Designing an antibody against a Chromatiaceae WGR domain-containing protein

A tyrosine on one of the target's strands, with a loop isoleucine nearby, offers a binder a patch of nonpolar surface among many polar side chains. The target is a WGR domain-containing protein from Chromatiaceae, possibly a single domain of it, and the binder is an antibody Fv. All structures and binding effects here are predicted by computer, not measured in a laboratory.

Target sequence: MYSWIQTEKSLYYQAHLIKDLFGDWTLVSSWGSIDARRGRVRTTGVSSYEAGLERIKAIDRRRRQHGYQCVQGLSTSPTGEKRR

Starting design: VH: QVQLQQPGAELVKPGASVKLSCKASGYTFTDYFYHWVKQRPGRGLEWIGRIDPSDGSTKYNEKFKSKATLTVDKPSSTAYMQLSSLTSEDSAVYYCARFDQRAYAGFDYWGQGTTLTVSS VL: QAVVTQESALTTSPGETVTLTCRSSTGNVPAHLAANWVQEKPDHLFTGLIGGASNRLPGVPARFSGSLIGDKAALTITGAQTEDEAIYFCALLISGVWVFGGGTKLTVL

Predicted complex (target, then binder):
Amino acid sequence: MYSWIQTEKSLYYQAHLIKDLFGDWTLVSSWGSIDARRGRVRTTGVSSYEAGLERIKAIDRRRRQHGYQCVQGLSTSPTGEKRR
Amino acid sequence: QVQLQQPGAELVKPGASVKLSCKASGYTFTDYFYHWVKQRPGRGLEWIGRIDPSDGSTKYNEKFKSKATLTVDKPSSTAYMQLSSLTSEDSAVYYCARFDQRAYAGFDYWGQGTTLTVSS
Amino acid sequence: QAVVTQESALTTSPGETVTLTCRSSTGNVPAHLAANWVQEKPDHLFTGLIGGASNRLPGVPARFSGSLIGDKAALTITGAQTEDEAIYFCALLISGVWVFGGGTKLTVL
Repeated sequence: MYSWIQTEKSLYYQAHLIKDLFGDWTLVSSWGSIDARRGRVRTTGVSSYEAGLERIKAIDRRRRQHGYQCVQGLSTSPTGEKRR
Repeated sequence: QVQLQQPGAELVKPGASVKLSCKASGYTFTDYFYHWVKQRPGRGLEWIGRIDPSDGSTKYNEKFKSKATLTVDKPSSTAYMQLSSLTSEDSAVYYCARFDQRAYAGFDYWGQGTTLTVSS
Repeated sequence: QAVVTQESALTTSPGETVTLTCRSSTGNVPAHLAANWVQEKPDHLFTGLIGGASNRLPGVPARFSGSLIGDKAALTITGAQTEDEAIYFCALLISGVWVFGGGTKLTVL
């Protein structure tokens, strides 16, 4: 589970990479207000685990550009070395 | 080294106003948001509001919106909180805290607090 | 208004693993994604430990970790030390307001 939060707007984004019984990888994304009981969900097939990880990295870059910070799933240094 | 310096104590009379200071040092003042927190014994911690020093924009807890006014002075790297129309309910310890909205989403450094006593 | 609930007190021993929890009265799991943990030591010495549920803040020892467990935010101290005796507050972001829990007094014996 990978999670991002935008504290100024009270928004979250989550991504989950799941392997089904047929060996197919699926990226499940969800987002919304941290104050809502439910967010929106989108499911997207990915060609491999590695392709799924590249989609997660692209999500992270895009979320950071909109003022989100990763709070679960991606490693961050205590020094904040990944500041872009 | 990162520091947030606050005066240790203020003694004021009911009905007056007070301006509490939070002087930042050891880093770029405008890179962080400044939050203010009230502590009373047995009542825990209450969030008052925050200020973005880059543009002076503020957000307040509705409970404190008519009580507190947040400002900054960029040349002195100082955040301020003015409390108006003081009553005994305003007697508390007041902290400033730095919030890293760009990396950790966290309150990383805190001032030592100012003990405000409102007494006749 | 929402209430943030923490254990009032916990006791541990040096070298033990202890977990503190934090939950909003609304039960909304996304509300815990912003969870912050701060430590208070005697004479009003506040230190940030965790930001955004699991981000260890600068200078914080590696024995401190933040996580989400079910409908709760959690602070785990792996190998508690005597200097960890303190009060630990969590804060959640609820309806645009940071709401602090009542704090957990951790005793290390």

Binder residues are labelled heavy or light and numbered sequentially along each chain, not by an antibody scheme. Each variant is made from the reference, the best design so far, and compared with it.

1. What does light L93T, in CDR-L3, do? Result: Predicted affinity is lower. Leucine packs against target T7 and I34. Threonine instead hydrogen-bonds to the T7 backbone and to target S10, but leaves I34, while light L33 loses target V71. The new polar bonds apparently do not repay the lost packing.

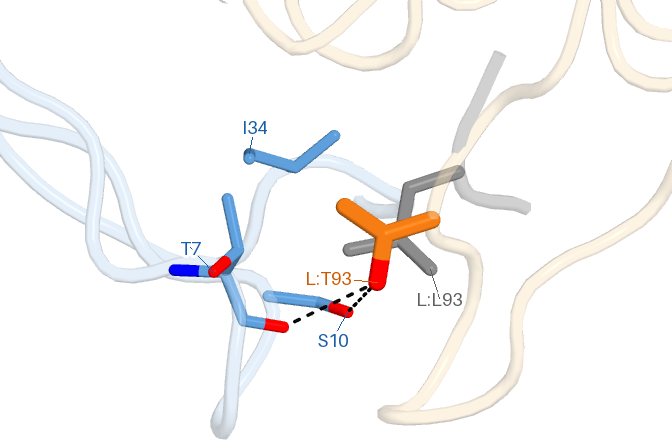
Light L93T (old side chain gray, new one orange) with target T7, S10 and I34 (blue). The close-ups each come from a single predicted structure, whose polar contacts are dashed; only those that persist from model to model count as bonds in the text.

2. How does light L93F fare? Result: The change is predicted to be very harmful. The variant cannot be placed on the target with confidence, so there are no new contacts to read. A rigid ring may fit poorly where the branched leucine meets target T7 and I34.

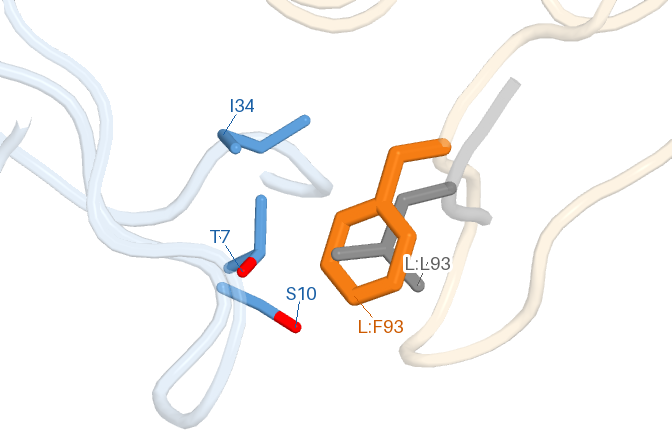
Light L93F with target T7, S10 and I34.

3. What follows from light P30F, in CDR-L1? Result: The change is predicted to be helpful. Proline packs on target Y12 and I34; phenylalanine keeps both and reaches target A36 and R38. The ring probably covers this patch more fully, outweighing lost contacts from heavy Y104 to target G80 and from light L33 to target V71. This variant becomes the reference.

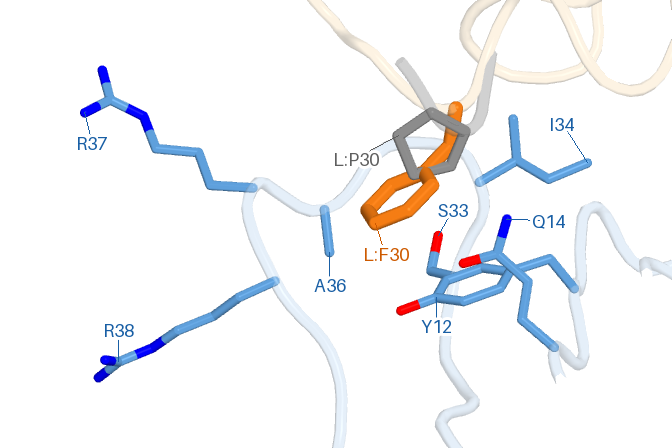
Light P30F with target Y12, I34, A36, R38 and their neighbours.

4. What about heavy R98Q with light A53V, in CDR-H3 and CDR-L2? Result: Predicted affinity is higher. Alanine only grazes target V71, whereas valine packs against it, a natural pairing of nonpolar side chains. Neither residue at heavy 98 holds a steady target contact. The binder also shifts on the target, and the credit cannot be divided between the changes. Both join light F30 in the new reference.

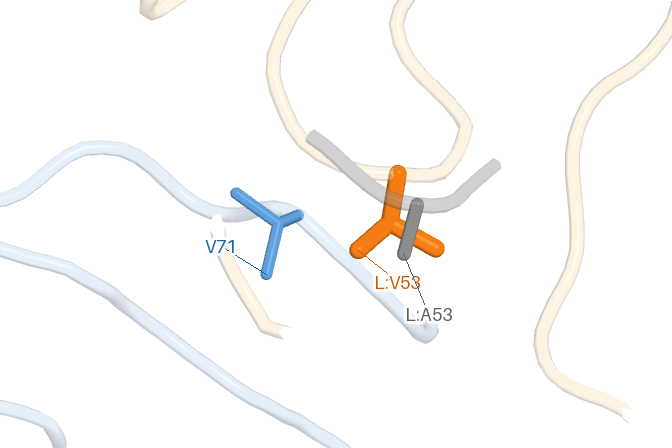
Light A53V with target V71.

5. How do heavy D108E and light N28Y, in CDR-H3 and CDR-L1, compare with the reference? Result: Together they are predicted to be harmful. Asparagine hydrogen-bonds to the backbone of target I34 and D35, while tyrosine merely rests against D35. Losing those bonds is the likely cost, though heavy 108, which has no steady contact in either form, could contribute.

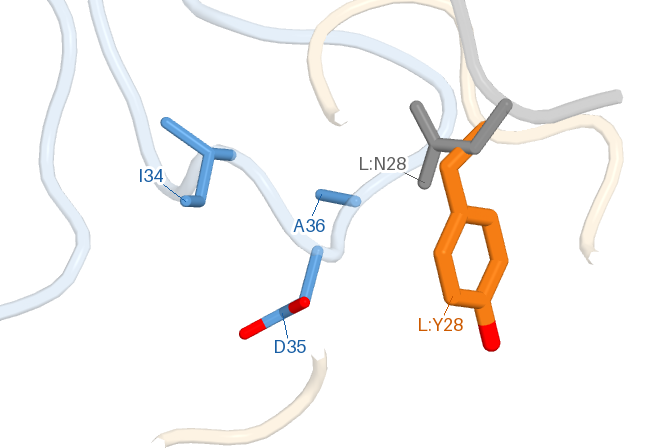
Light N28Y with target I34, D35 and A36.

6. What happens with light L93F/S95G? Result: Predicted affinity is much lower. Phenylalanine lies against target T7 and S10 but gives up I34. Glycine keeps serine's backbone bond to target D35, yet light N28 loses its own bond to that residue. A few contacts appear elsewhere, including light F30 on target A36 and R38. Given variant 2, phenylalanine at 93 is the likelier cause.

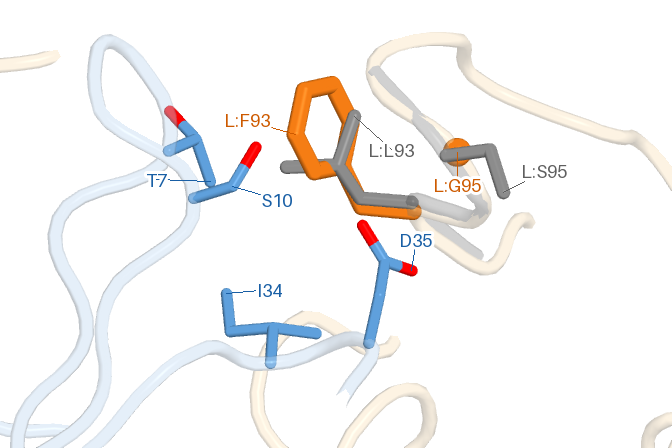
Light L93F/S95G with target T7, S10, I34 and D35.

7. What is the effect of light V53M/S54V, in CDR-L2? Result: The pair is predicted to be harmful. Methionine packs on target Q72 in place of V71. Valine at 54 and light L33 now touch V71, but both hydrogen bonds between light S54 and the V71 backbone are gone. This strand seems to need its backbone paired as well as its side chain covered, though neither change is tested alone.

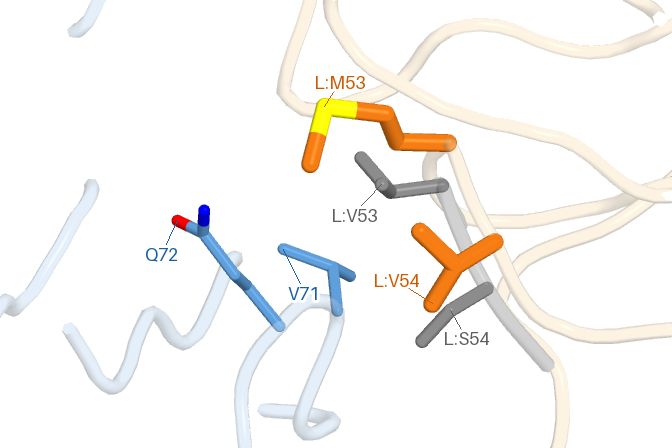
Light V53M/S54V with target V71 and Q72.

8. What comes of heavy R102W with light L33F, in CDR-H3 and CDR-L1? Result: Predicted affinity falls sharply. Heavy 102 keeps its backbone bond to target Q69, and light 33 stays on target Y12 while adding Q14. These contacts do not explain the drop; either bulky ring might strain its loop.

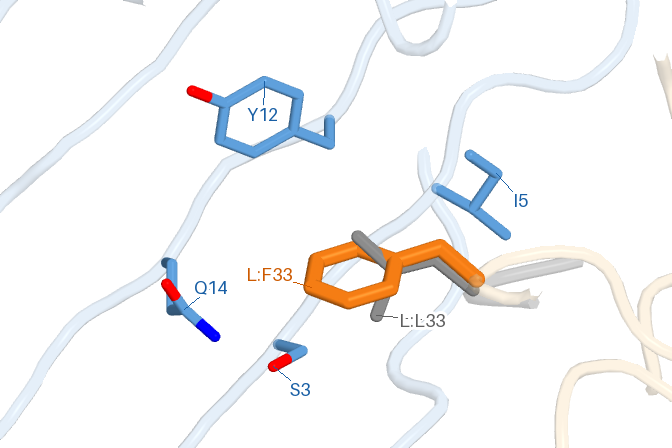
Light L33F with target S3, I5, Y12 and Q14.

9. What do heavy Y104S and light S95L, in CDR-H3 and CDR-L3, do? Result: This variant has lower predicted affinity. Tyrosine only brushes target T76, and serine makes no steady contact. Leucine keeps the backbone bond to target D35 and also packs on it. A nonpolar group beside an aspartate may be unfavourable, or the tyrosine may support its own loop; the variant cannot tell us which.

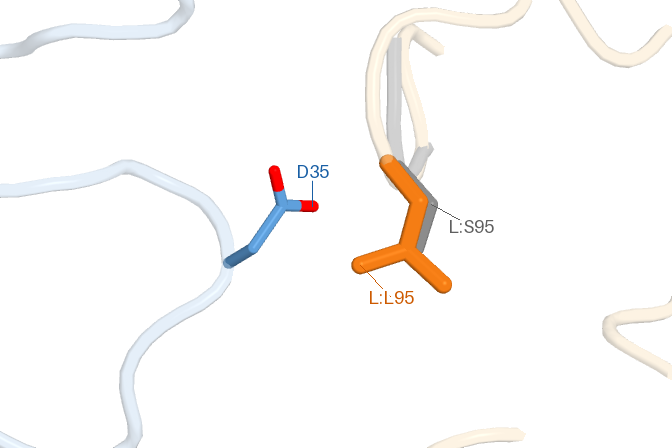
Light S95L with target D35.

10. How does light R56L, in CDR-L2, fare? Result: It is predicted to be harmless, with no clear gain. Neither side chain steadily touches the target. Heavy Y32 gains a hydrogen bond to target R83 and light F30 reaches target R38, to little effect. The reference keeps arginine.

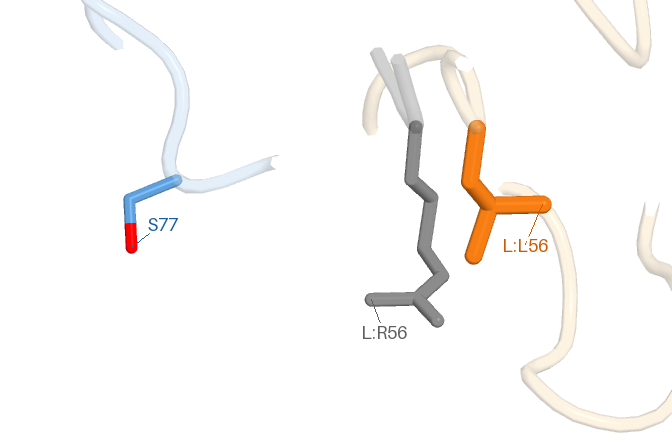
Light R56L with target S77.

11. What follows from light F30Y/N55Q, in CDR-L1 and CDR-L2? Result: Predicted affinity is about unchanged. Tyrosine covers target Y12 and I34 as phenylalanine does. Glutamine keeps asparagine's bond to the target C70 backbone, adds bonds to target L74 and T76, and packs on C70 and V71, while heavy A105 loses target Q69. The added contacts bring no net benefit, and neither change is kept.

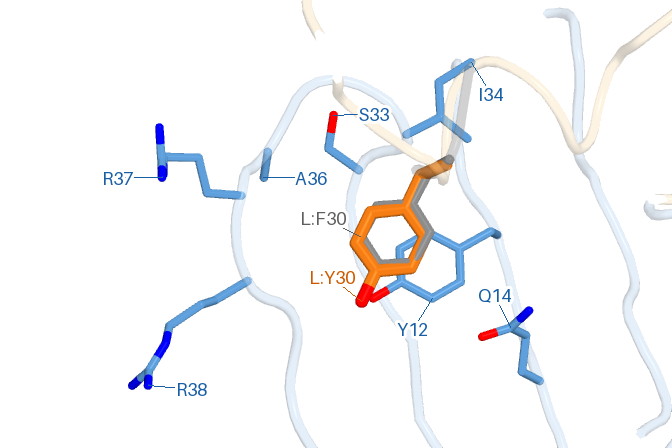
Light F30Y with target Y12, I34 and their neighbours.

12. What about heavy A105H, in CDR-H3? Result: The change is predicted to be harmful. Alanine packs on target Q69. Histidine does too, also touching target Q6 and T7 and hydrogen-bonding to T7 and the target G67 backbone. However, heavy R102 loses its backbone bond to Q69, which suggests that the larger side chain displaces the loop.

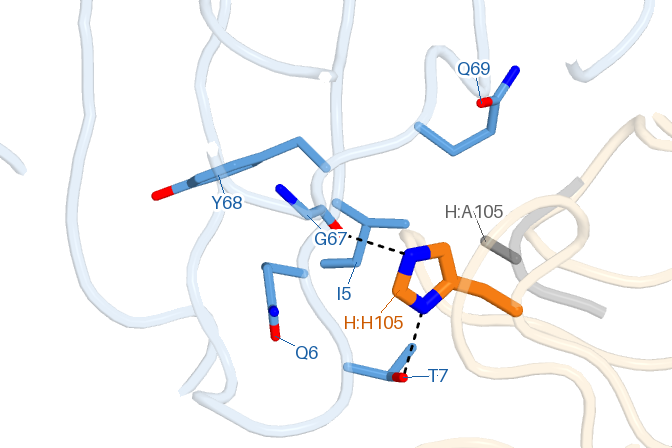
Heavy A105H with target Q6, T7, G67, Q69 and their neighbours.

13. What is the effect of heavy Y32D, in CDR-H1? Result: Predicted affinity stays much the same. Neither residue makes a steady target contact, so the added negative charge finds no lasting partner, even in target R83. The reference keeps tyrosine.

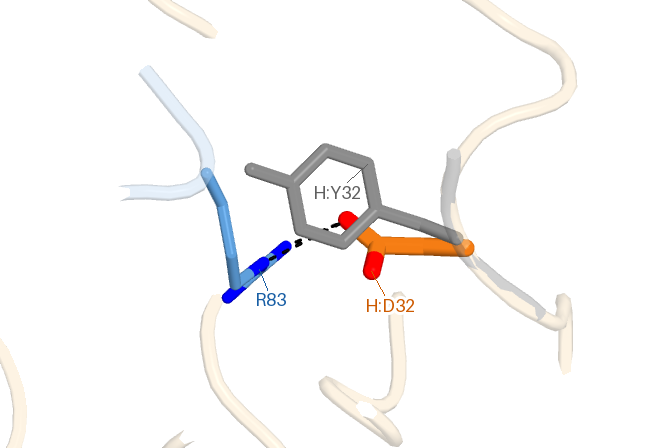
Heavy Y32D with target R83.

14. What does light L93W do? Result: Predicted affinity is lower. Tryptophan packs on target T7 and S10 and hydrogen-bonds to both, but leaves I34. Light N28 loses its bond to target D35, although contacts to target R38 and R83 appear elsewhere. Small or large, no replacement at 93 shows leucine's contact with I34, so shape probably matters more than size alone.

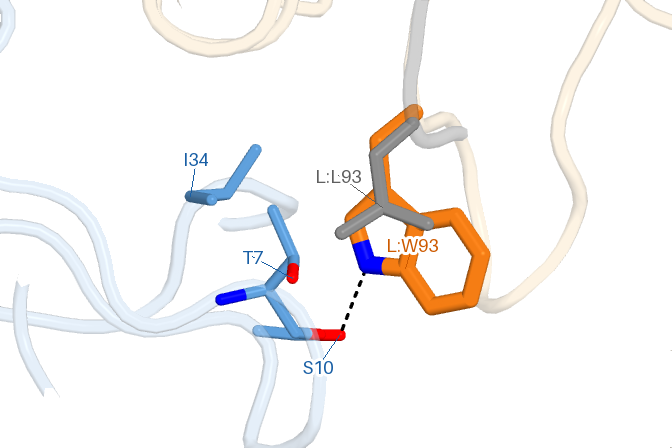
Light L93W with target T7, S10 and I34.

15. How does heavy K59R, in CDR-H2, compare? Result: The swap is predicted to be harmless but no better. Arginine reproduces lysine's salt bridge to target E8 and its hydrogen bond to the E8 backbone. Either long, positive side chain seems to serve, and lysine stays.

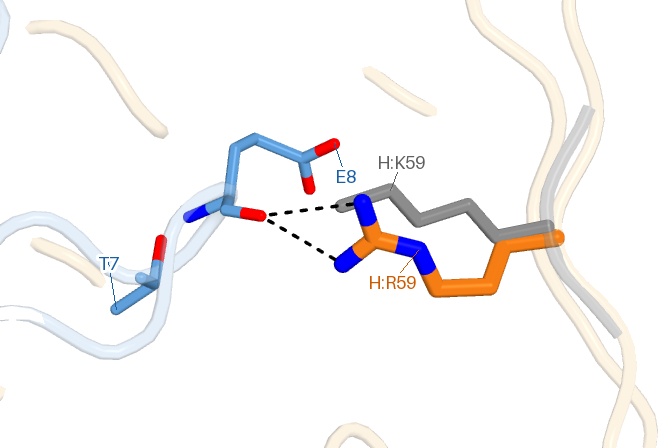
Heavy K59R with target T7 and E8.

The best design is variant 4, which carries heavy R98Q and light P30F/A53V. Its predicted affinity is far higher than that of the starting design, and its interface is modelled with confidence.

Final design: VH: QVQLQQPGAELVKPGASVKLSCKASGYTFTDYFYHWVKQRPGRGLEWIGRIDPSDGSTKYNEKFKSKATLTVDKPSSTAYMQLSSLTSEDSAVYYCAQFDQRAYAGFDYWGQGTTLTVSS VL: QAVVTQESALTTSPGETVTLTCRSSTGNVFAHLAANWVQEKPDHLFTGLIGGVSNRLPGVPARFSGSLIGDKAALTITGAQTEDEAIYFCALLISGVWVFGGGTKLTVL

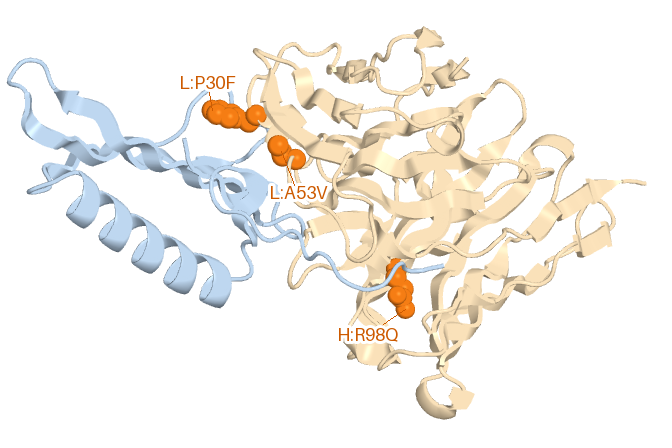
The final complex, with the target pale blue, the binder pale orange and the side chains that differ from the start as orange spheres.

What does this target want from a binder? The predictions favor an aromatic ring at light 30 over target Y12 and I34, and leucine at light 93 against target T7 and I34. Along the strand bearing target C70 and V71, they favor valine at light 53, although it is never tested alone, beside hydrogen-bonding residues at light 54 and 55. Asparagine at light 28 bonds to the backbone of target I34 and D35, and a small residue at heavy 105 appears to let CDR-H3 keep its backbone bond from heavy 102 to target Q69. Target E8 pairs with positive charges at heavy 50 and 59, with lysine or arginine serving at 59.

The predictions argue against threonine or aromatic rings at light 93, histidine at heavy 105, and the combination of bulky rings at light 33 and heavy 102. They also discourage trading the backbone-binding side chains at light 28 and 54 for packing, though that evidence comes from paired changes. On this surface, extra contacts seldom raise predicted affinity when they cost an existing anchor.